# Nanobody substitutions against a Roseobacteraceae EAL domain-containing protein

Target, an EAL domain-containing protein from Roseobacteraceae (possibly a single domain of it): MEGYELLHENSYDYCLCNTLRVEVSQAEEALGAILYAISRNPSGFKVVVEPNIYLAKISERPQEGLPLFRIFFRLHEEKKRVDLLYVDHG

Starting nanobody (numbered sequentially, not by an antibody scheme): QVQLQESGGGLVQAGGSLRLSCAASGSTSNIYLMGWYRQAPGKQRELVAHSLGDVPLYYADSVKGRFTISRDNAKNTVYLQMNSLKPEDTAVYYCNARLLDPDGDPYDYWGQGTQVTVSS

In silico complex, binder last:
């Protein structure tokens, strides 16, 4: 299987459980598609902290009660791994 | 549209401690990164520490174990606790806040700086 391993940092999991204004299970479903895209092509996202921290944004979906989400991740190209660092609703 | 106000600098003996504060005001909701840079005489400004939201991300090797970055729960103030200070830490310390412009590009705001002087 080709793709990047996604590693959840404790700070990311804390944000999912404690700081988002939606149910955790609902947030995780909404994030599934973008997490898959990150795992396939993380360098296609924009660097927002040099040299290797990227941002993926998911548009707000008000009819589903979902705010905009911002996922910050670090790319380790040599290990083919992504560390999910932090998420907020921007 | 963001204003940064540093405080807490001053003169201290080697081995002493200082705590720098930086309060952000204005349009602060889109800030994603806050941190501290320093510039010693004759040197380029260097990153000391920064925090993604309230999560510390980076410390310069020269300060690891001695400096701690933190943010208060209100998210508008970042601190730098500086312990075991050395003369080499003497510099002007600048607060930095980063947000995205409408095109998704990073954009920085800077404070005016606060002097830290460590005497031997």
């Amino acid at each position: 299987m080709e793709g990047y391993e996604l590693l959840h940092e404790n700070s990311y999991d804390y944000c999912l459980c404690n700081t988002l204004r939606v149910e955790v299970s609902q947030a995780e479903e909404a994030l599934g598609a973008i997490l898959y895209a990150i795992s396939r092509n993380p360098s296609g996202f924009k660097v927002v902290v040099e040299p290797n921290i990227y941002l993926a944004k998911i548009s707000e979906r008000p009819q589903e009660g979902l705010p905009l989400f911002r996922i910050f991740f670090r790319l380790h190209e040599e290990k083919k791994r992504v560390d999910l660092l932090y998420v907020d609703h921007g | 549209q963001v204003q940064l106000q540093e405080s807490g600098g001053g003169l201290v003996q080697a081995g002493g401690s200082l705590r720098l504060s930086c309060a952000a005001s204005g349009s602060t909701s889109n800030i994603y990164l806050m941190g501290w840079y320093r510039q010693a005489p004759g040197k380029q400004r260097e990153l000391v520490a920064h925090s993604l939201g309230d999560v510390p991300l980076y410390y310069a090797d020269s300060v690891k174990g001695r400096f701690t970055i933190s943010r208060d729960n209100a998210k508008n103030t970042v601190y730098l606790q500086m312990n075991s200070l050395k003369p080499e830490d003497t510099a002007v310390y600048y607060c930095n806040a980063r947000l995205l412009d409408p095109d998704g590009d990073p954009y920085d705001y800077w404070g005016q700086g606060t002097q830290v002087t460590v005497s031997s």

The structures and the effects of every substitution were inferred by computation, and none was measured.

## Round 1: Tyr58Phe

Binder Tyr58, in CDR2, had no stable contact with the target. With Tyr58Phe in place, predicted binding stayed level, and the starting design remained the reference. Phe58 made no stable contact either, so the lost hydroxyl probably had no part in the interface.

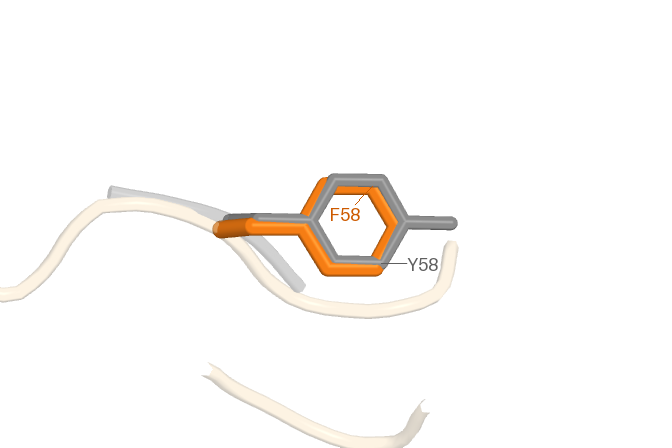
Tyr58Phe, with the old side chain gray and the new one orange; target residues, blue in the close-ups, are too distant to be drawn here. Dashes in these pictures mark polar contacts in a single prediction; the text follows the consensus of the predictions, so the two can differ.

## Round 2: Tyr32Leu

Binder Tyr32, in CDR1, hydrogen-bonded to the backbone of target Val48 and lay against Val48 and Phe72. As long as Tyr32Leu was included, the binder was predicted to fall far short of the reference, and the substitution was dropped. The variant could not be placed reliably on the target. Leucine has neither a ring nor a hydroxyl, and this site probably needed one or both.

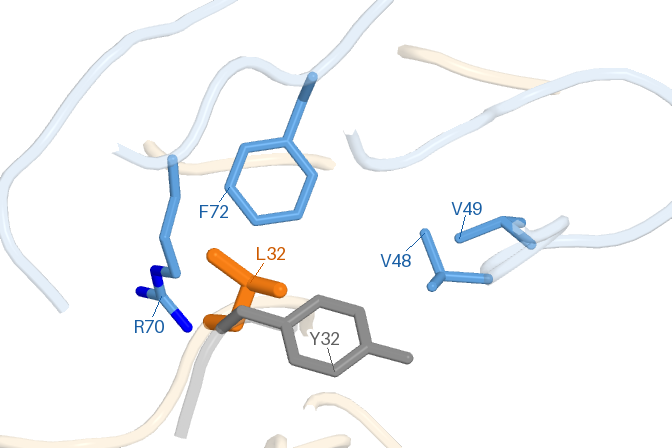
Tyr32Leu beside target Val48, Val49, Arg70 and Phe72.

## Round 3: Gly104Asp

Binder Gly104, in CDR3, only grazed target Lys46. The Gly104Asp variant was compared with the reference, and its predicted binding was judged far worse, so it was discarded. No dependable binding arrangement emerged. Although an acid near a lysine can look attractive, the loop may have needed glycine's small size or backbone freedom.

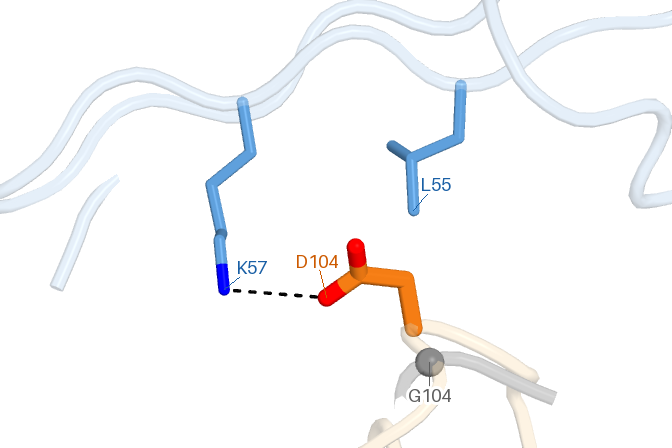
Gly104Asp with target Leu55 and Lys57.

## Round 4: Leu52Gly

Binder Leu52, in CDR2, rested against target Phe72 and Tyr86. As for Leu52Gly, the binder ended up with much weaker predicted binding, and leucine stayed. The variant's position on the target was uncertain. Removing the side chain presumably stripped these two aromatic strand residues of a hydrophobic partner.

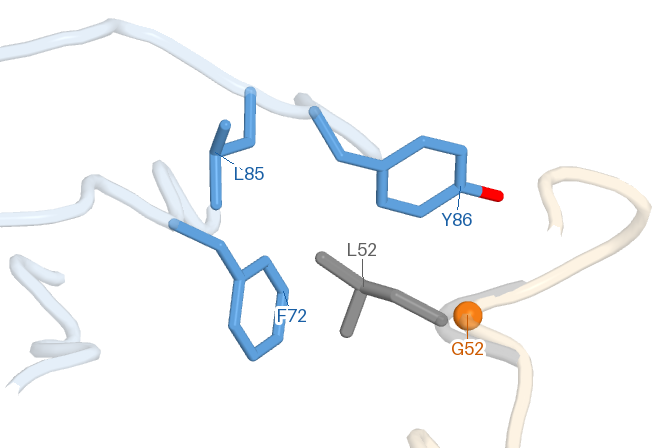
Leu52Gly, laid onto the earlier design's pose, with target Phe72, Leu85 and Tyr86.

## Round 5: Leu52Ile

The same binder leucine, against target Phe72 and Tyr86, was next replaced by its isomer. Where Leu52Ile was made, predicted affinity slipped, and the reference stood. Ile52 still met both rings, so the contacts alone did not explain the loss. Branching closer to the backbone may have made for a poorer fit.

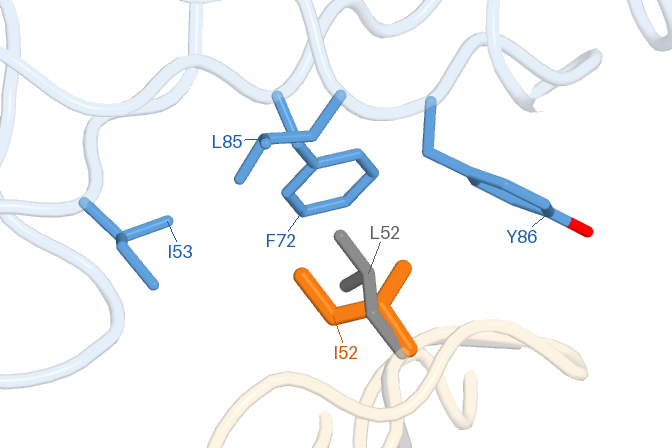
Leu52Ile among target Ile53, Phe72, Leu85 and Tyr86.

## Round 6: Val55Leu + Leu57Trp

In the binder's CDR2, Val55 touched target Ser11 and Tyr86, while Leu57 leaned on target Ile53. With Val55Leu + Leu57Trp in place, predicted binding fell sharply, and neither was kept. No trustworthy model of the complex resulted. The bulky tryptophan may have crowded the area around target Ile53, but its effect could not be separated from that of the new leucine.

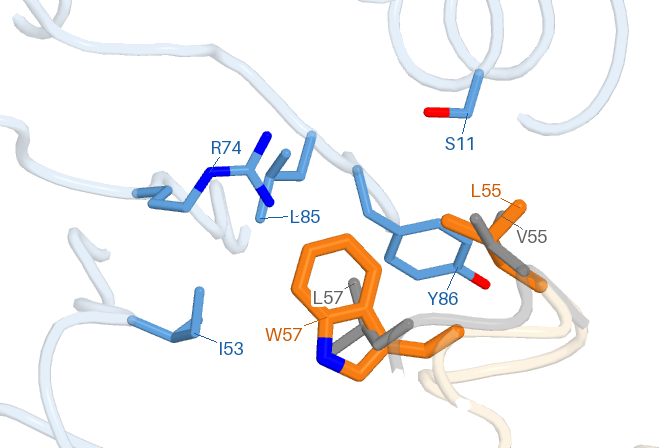
Val55Leu + Leu57Trp with target Ser11, Ile53, Arg74, Leu85 and Tyr86.

## Round 7: Asn30Tyr + Leu52Phe

Binder Asn30, in CDR1, brushed target Arg70 and Gly90, and binder Leu52 sat against target Phe72 and Tyr86. As long as Asn30Tyr + Leu52Phe was included, the binder was expected to underperform the reference, so the pair was set aside.

Tyr30 formed a backbone hydrogen bond to target Arg70, and Phe52 added target Val49 and Leu85 to the leucine's partners. These added contacts did not account for the decline. Either ring might have been too large for its site.

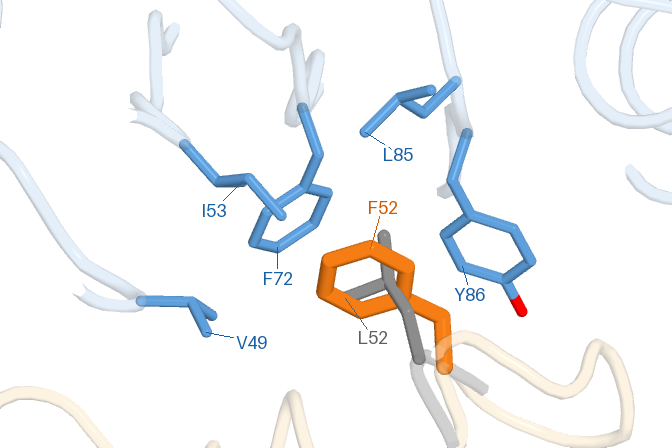
Leu52Phe with target Val49, Ile53, Phe72, Leu85 and Tyr86.

## Round 8: Ile31Tyr + Leu57Tyr

Binder Ile31, in CDR1, made slight contact with target Arg70, and binder Leu57 lay on target Ile53. The Ile31Tyr + Leu57Tyr variant was judged worse than the reference in predicted binding and was not retained.

Tyr31 found no lasting partner, Tyr57 still met target Ile53, and binder Asn30 gained a hydrogen bond to the backbone of target Gly90. The cause was unclear. Both variants with a ring at binder position 57 had lost ground, though each carried a second substitution.

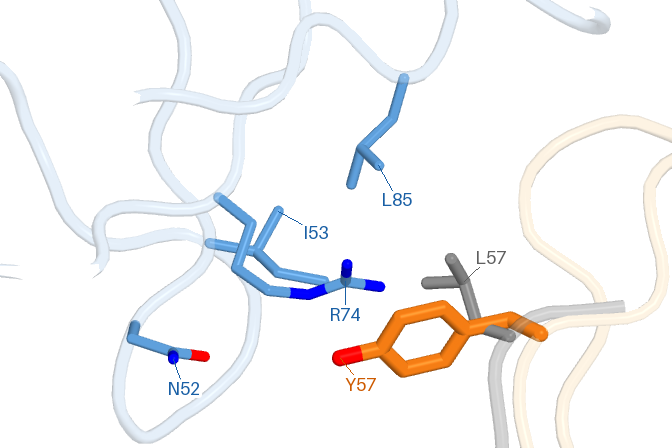
Leu57Tyr near target Asn52, Ile53, Arg74 and Leu85.

## Round 9: Asn30Gly

Binder Asn30 lay just within reach of target Arg70 and Gly90. As for Asn30Gly, the binder ended up binding better in the prediction, and this variant became the reference.

Gly30 made a backbone hydrogen bond to target Arg70. Tyr30 had done so too, so the bond did not require glycine. Glycine may have let CDR1 settle into that contact with less strain or crowding.

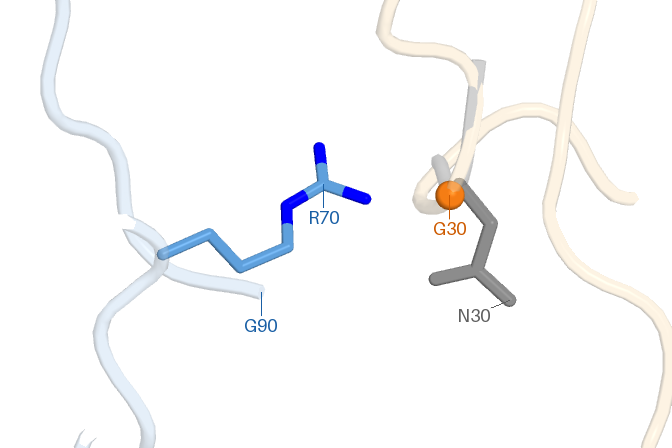
Asn30Gly beside target Arg70 and Gly90.

## Round 10: Leu99Asp + Pro106Val

In the binder's CDR3, Leu99 had no consistent target contact, while Pro106 rested on target Val48. Where Leu99Asp + Pro106Val was made, predicted affinity dropped steeply, and the pair was rejected. The complex could not be modelled with confidence. Proline both touched the target and restrained the loop, making its loss the likelier cause, though it was not tested alone.

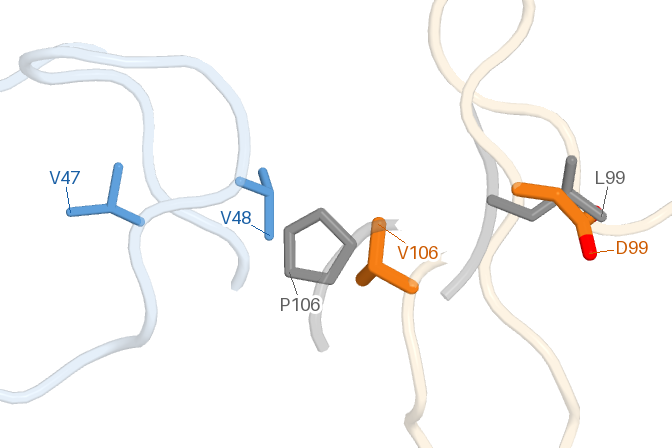
Leu99Asp + Pro106Val, laid onto the earlier design's pose, with target Val47 and Val48.

## Round 11: Val55Phe + Leu99Asp

Binder Val55 contacted target Ser11 and Tyr86, and binder Leu99 still had no regular partner. With Val55Phe + Leu99Asp in place, predicted binding rose, and both passed into the new reference.

Phe55 kept the valine's contacts and also reached the target's helical Tyr14 and Cys15. Asp99 made no stable contact, but binder Asp103 gained a backbone hydrogen bond to target Lys46. The ring plausibly covered more hydrophobic surface, while Asp99 may have adjusted CDR3, and the credit could not be divided. That Asp99 was acceptable here added to the suspicion of Pro106Val in round 10.

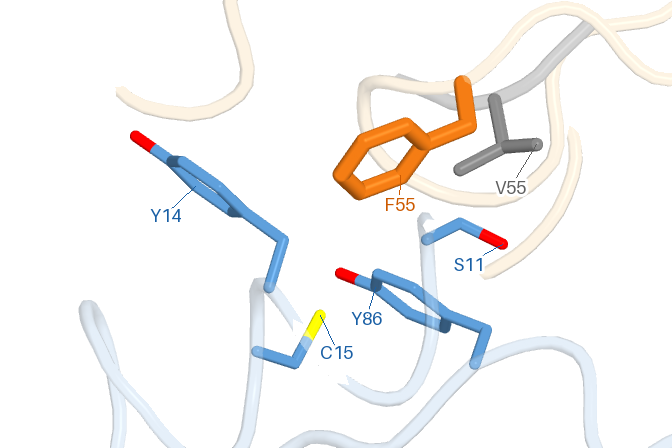
Val55Phe against target Ser11, Tyr14, Cys15 and Tyr86.

## Round 12: Gly104Glu

Binder Gly104 remained at the fringe of target Lys46. As long as Gly104Glu was included, the binder was predicted to trail the reference by a wide margin, so glycine was retained. As with aspartate, no reliable placement was found. The loop might have needed glycine itself, or might have disfavored another negative charge between binder Asp103 and Asp105.

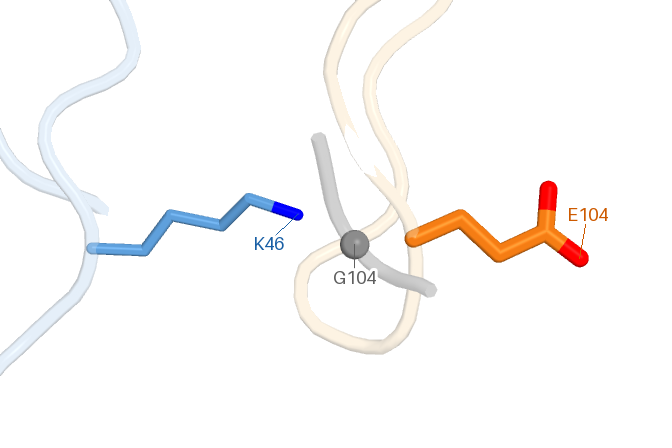
Gly104Glu near target Lys46.

## Round 13: Pro102Phe

Binder Pro102, in CDR3, had no persistent contact with the target. The Pro102Phe variant was set against the reference, and its predicted binding was judged better, making it the new reference. Phe102 had no persistent contact either, so the contacts offered no explanation. Releasing proline's constraint may have helped the loop position its other residues.

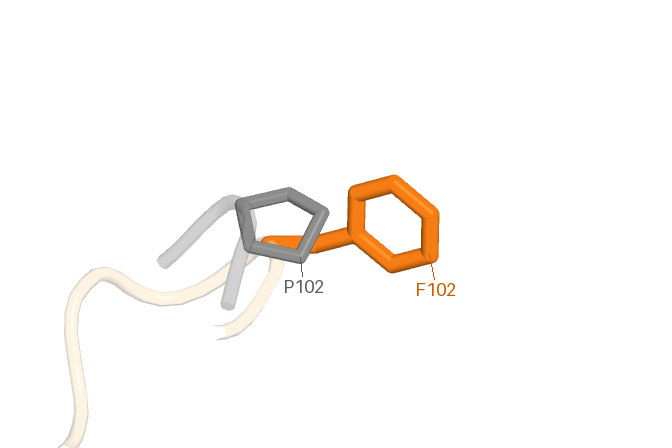
Pro102Phe, with no target residue near enough to be drawn.

## Round 14: Arg98Gln

Binder Arg98, in CDR3, hydrogen-bonded to the backbone of target Val48 and by now also formed a salt bridge with target Glu50. As for Arg98Gln, the binder ended up with far poorer predicted binding, and arginine stayed. Gln98 only skimmed Val48. Shorter and uncharged, it lost both polar links to this target loop, which probably explained the drop.

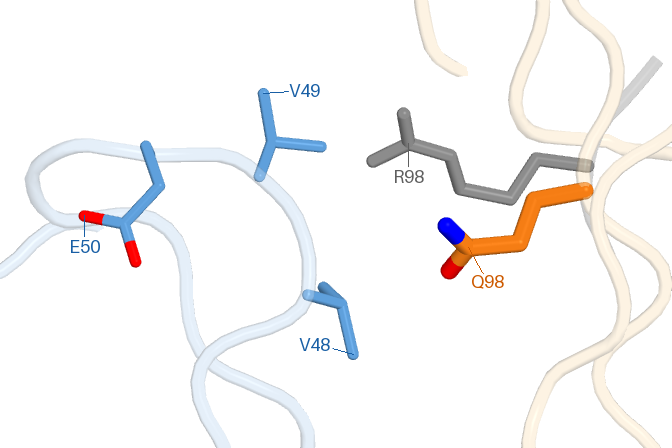
Arg98Gln with target Val48, Val49 and Glu50.

## Round 15: Leu57Ile

Binder Leu57 still lay against target Ile53. Where Leu57Ile was made, predicted affinity was preserved, and the reference was left unchanged.

Ile57 made only glancing contact with target Val49, Ile53 and Arg74. Elsewhere, binder Tyr32 gained contact with target Val49, and binder Gly104 a backbone hydrogen bond to target Lys46. These gains may have offset the looser fit, or this site may simply have been less particular about shape than binder position 52.

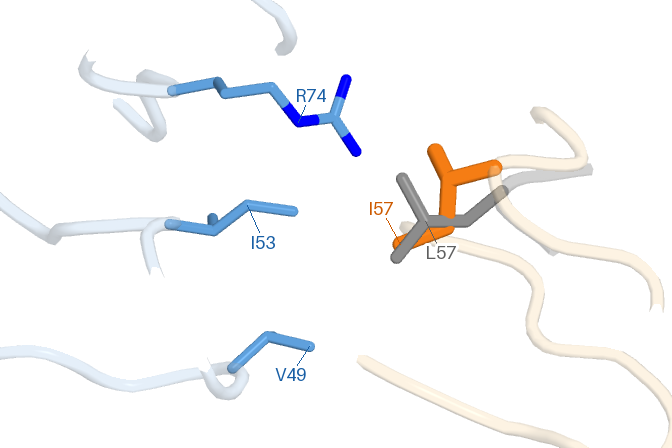
Leu57Ile near target Val49, Ile53 and Arg74.

## Round 16: Gly30Tyr + Asp105Glu

Binder Gly30 held its backbone hydrogen bond to target Arg70, and binder Asp105, in CDR3, formed a salt bridge with target Lys46. With Gly30Tyr + Asp105Glu in place, predicted binding fell, and neither was carried forward.

Tyr30 lay against target Arg70, Phe72 and Asp88 and hydrogen-bonded to Asp88, in place of the backbone bond. Glu105 kept the salt bridge, but binder Asp103 lost its backbone bond to target Lys46. The two lost bonds may have outweighed the new contacts, and either substitution could have been responsible.

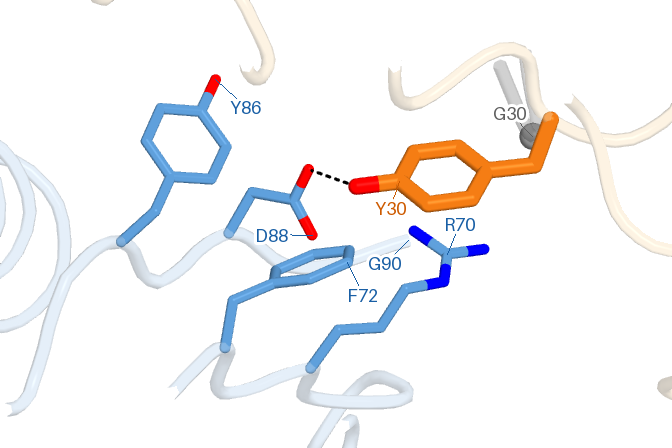
Gly30Tyr with target Arg70, Phe72, Tyr86, Asp88 and Gly90.

## Round 17: Gly53Leu

Binder Gly53, in CDR2, lightly touched target Tyr86. As long as Gly53Leu was included, the binder was expected to bind less well than the reference, so it was dropped.

The new leucine pressed against target Phe72 and Tyr86. However, binder Leu52 lost contact with Tyr86, and binder Gly30 lost its backbone bond to target Arg70. The added bulk seemed to displace neighbors from an already occupied patch.

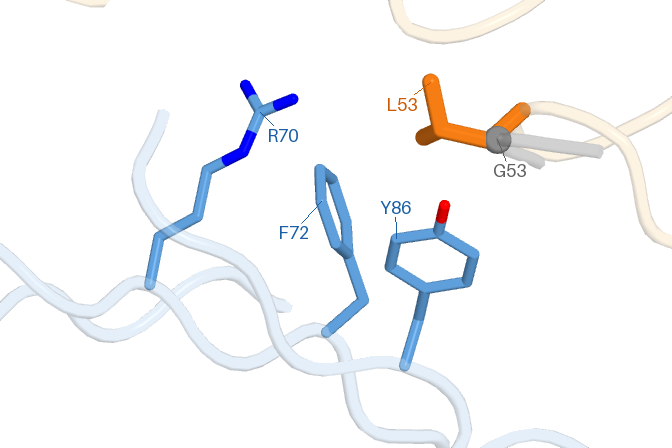
Gly53Leu with target Arg70, Phe72 and Tyr86.

## Round 18: Asp54Gln

Binder Asp54, in CDR2, had only marginal contact with target Tyr86. The Asp54Gln variant was weighed against the reference, and its predicted binding was judged better, so it became the reference.

Gln54 brushed target Tyr14, Thr19 and Tyr86, contacts too faint to explain the gain convincingly. A neutral amide may have been easier than a carboxylate to shield from water beside these uncharged residues.

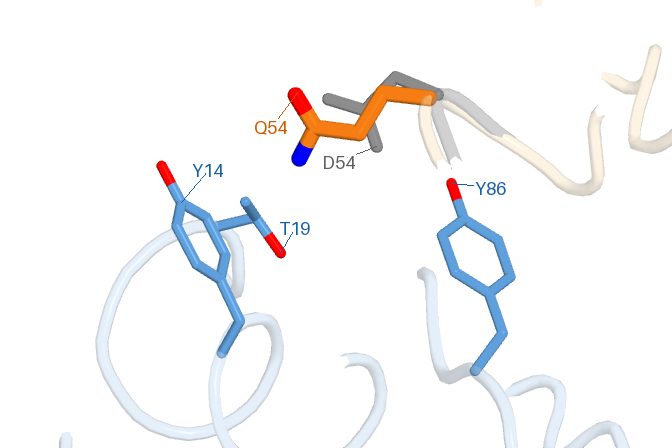
Asp54Gln near target Tyr14, Thr19 and Tyr86.

## The final design

The best design carried Asn30Gly + Asp54Gln + Val55Phe + Leu99Asp + Pro102Phe. It was predicted to bind far better than the starting nanobody, and its interface was modelled with confidence.

Final nanobody: QVQLQESGGGLVQAGGSLRLSCAASGSTSGIYLMGWYRQAPGKQRELVAHSLGQFPLYYADSVKGRFTISRDNAKNTVYLQMNSLKPEDTAVYYCNARDLDFDGDPYDYWGQGTQVTVSS

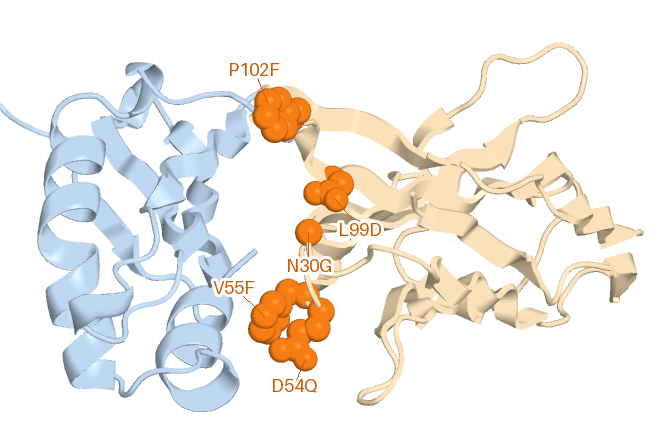
The whole final complex, with the target pale blue, the binder pale orange and the side chains that differ from the start as orange spheres.

## What this target wants from a binder

Along the target loop from Lys46 to Glu50, the predictions favored polar anchors backed by hydrophobic contact. Binder Tyr32 and Arg98 both hydrogen-bonded to the Val48 backbone, with the tyrosine also covering target Phe72 and the arginine pairing with target Glu50. The single replacement tried for each was very costly. Binder Asp105 and the backbone of Asp103 held target Lys46, while binder Pro106 and Leu33 lay on target Val48 and Val49, respectively.

On the target's strands and adjoining helix, the predictions favored well-fitted hydrophobic side chains. Leucine was the best residue tried at binder position 52, facing target Phe72, Leu85 and Tyr86. Binder position 55 accommodated phenylalanine reaching target Tyr14 and Cys15, a gain seen together with Asp99. Leucine and isoleucine served about equally at binder position 57 near target Ile53, and binder Leu100 contacted target Leu55 in the final model.

Around these contacts, the predictions favored glycine at binder positions 30, 53 and 104, glutamine over aspartate at 54, and phenylalanine over proline at 102. They disfavored acids at binder position 104 and a bulky leucine at 53. Aromatic rings at binder positions 30, 31, 52 and 57 and valine at 106 also warranted caution, though they were tried only in pairs of substitutions. Added contacts were a poor guide by themselves, especially when they came at the expense of existing backbone hydrogen bonds.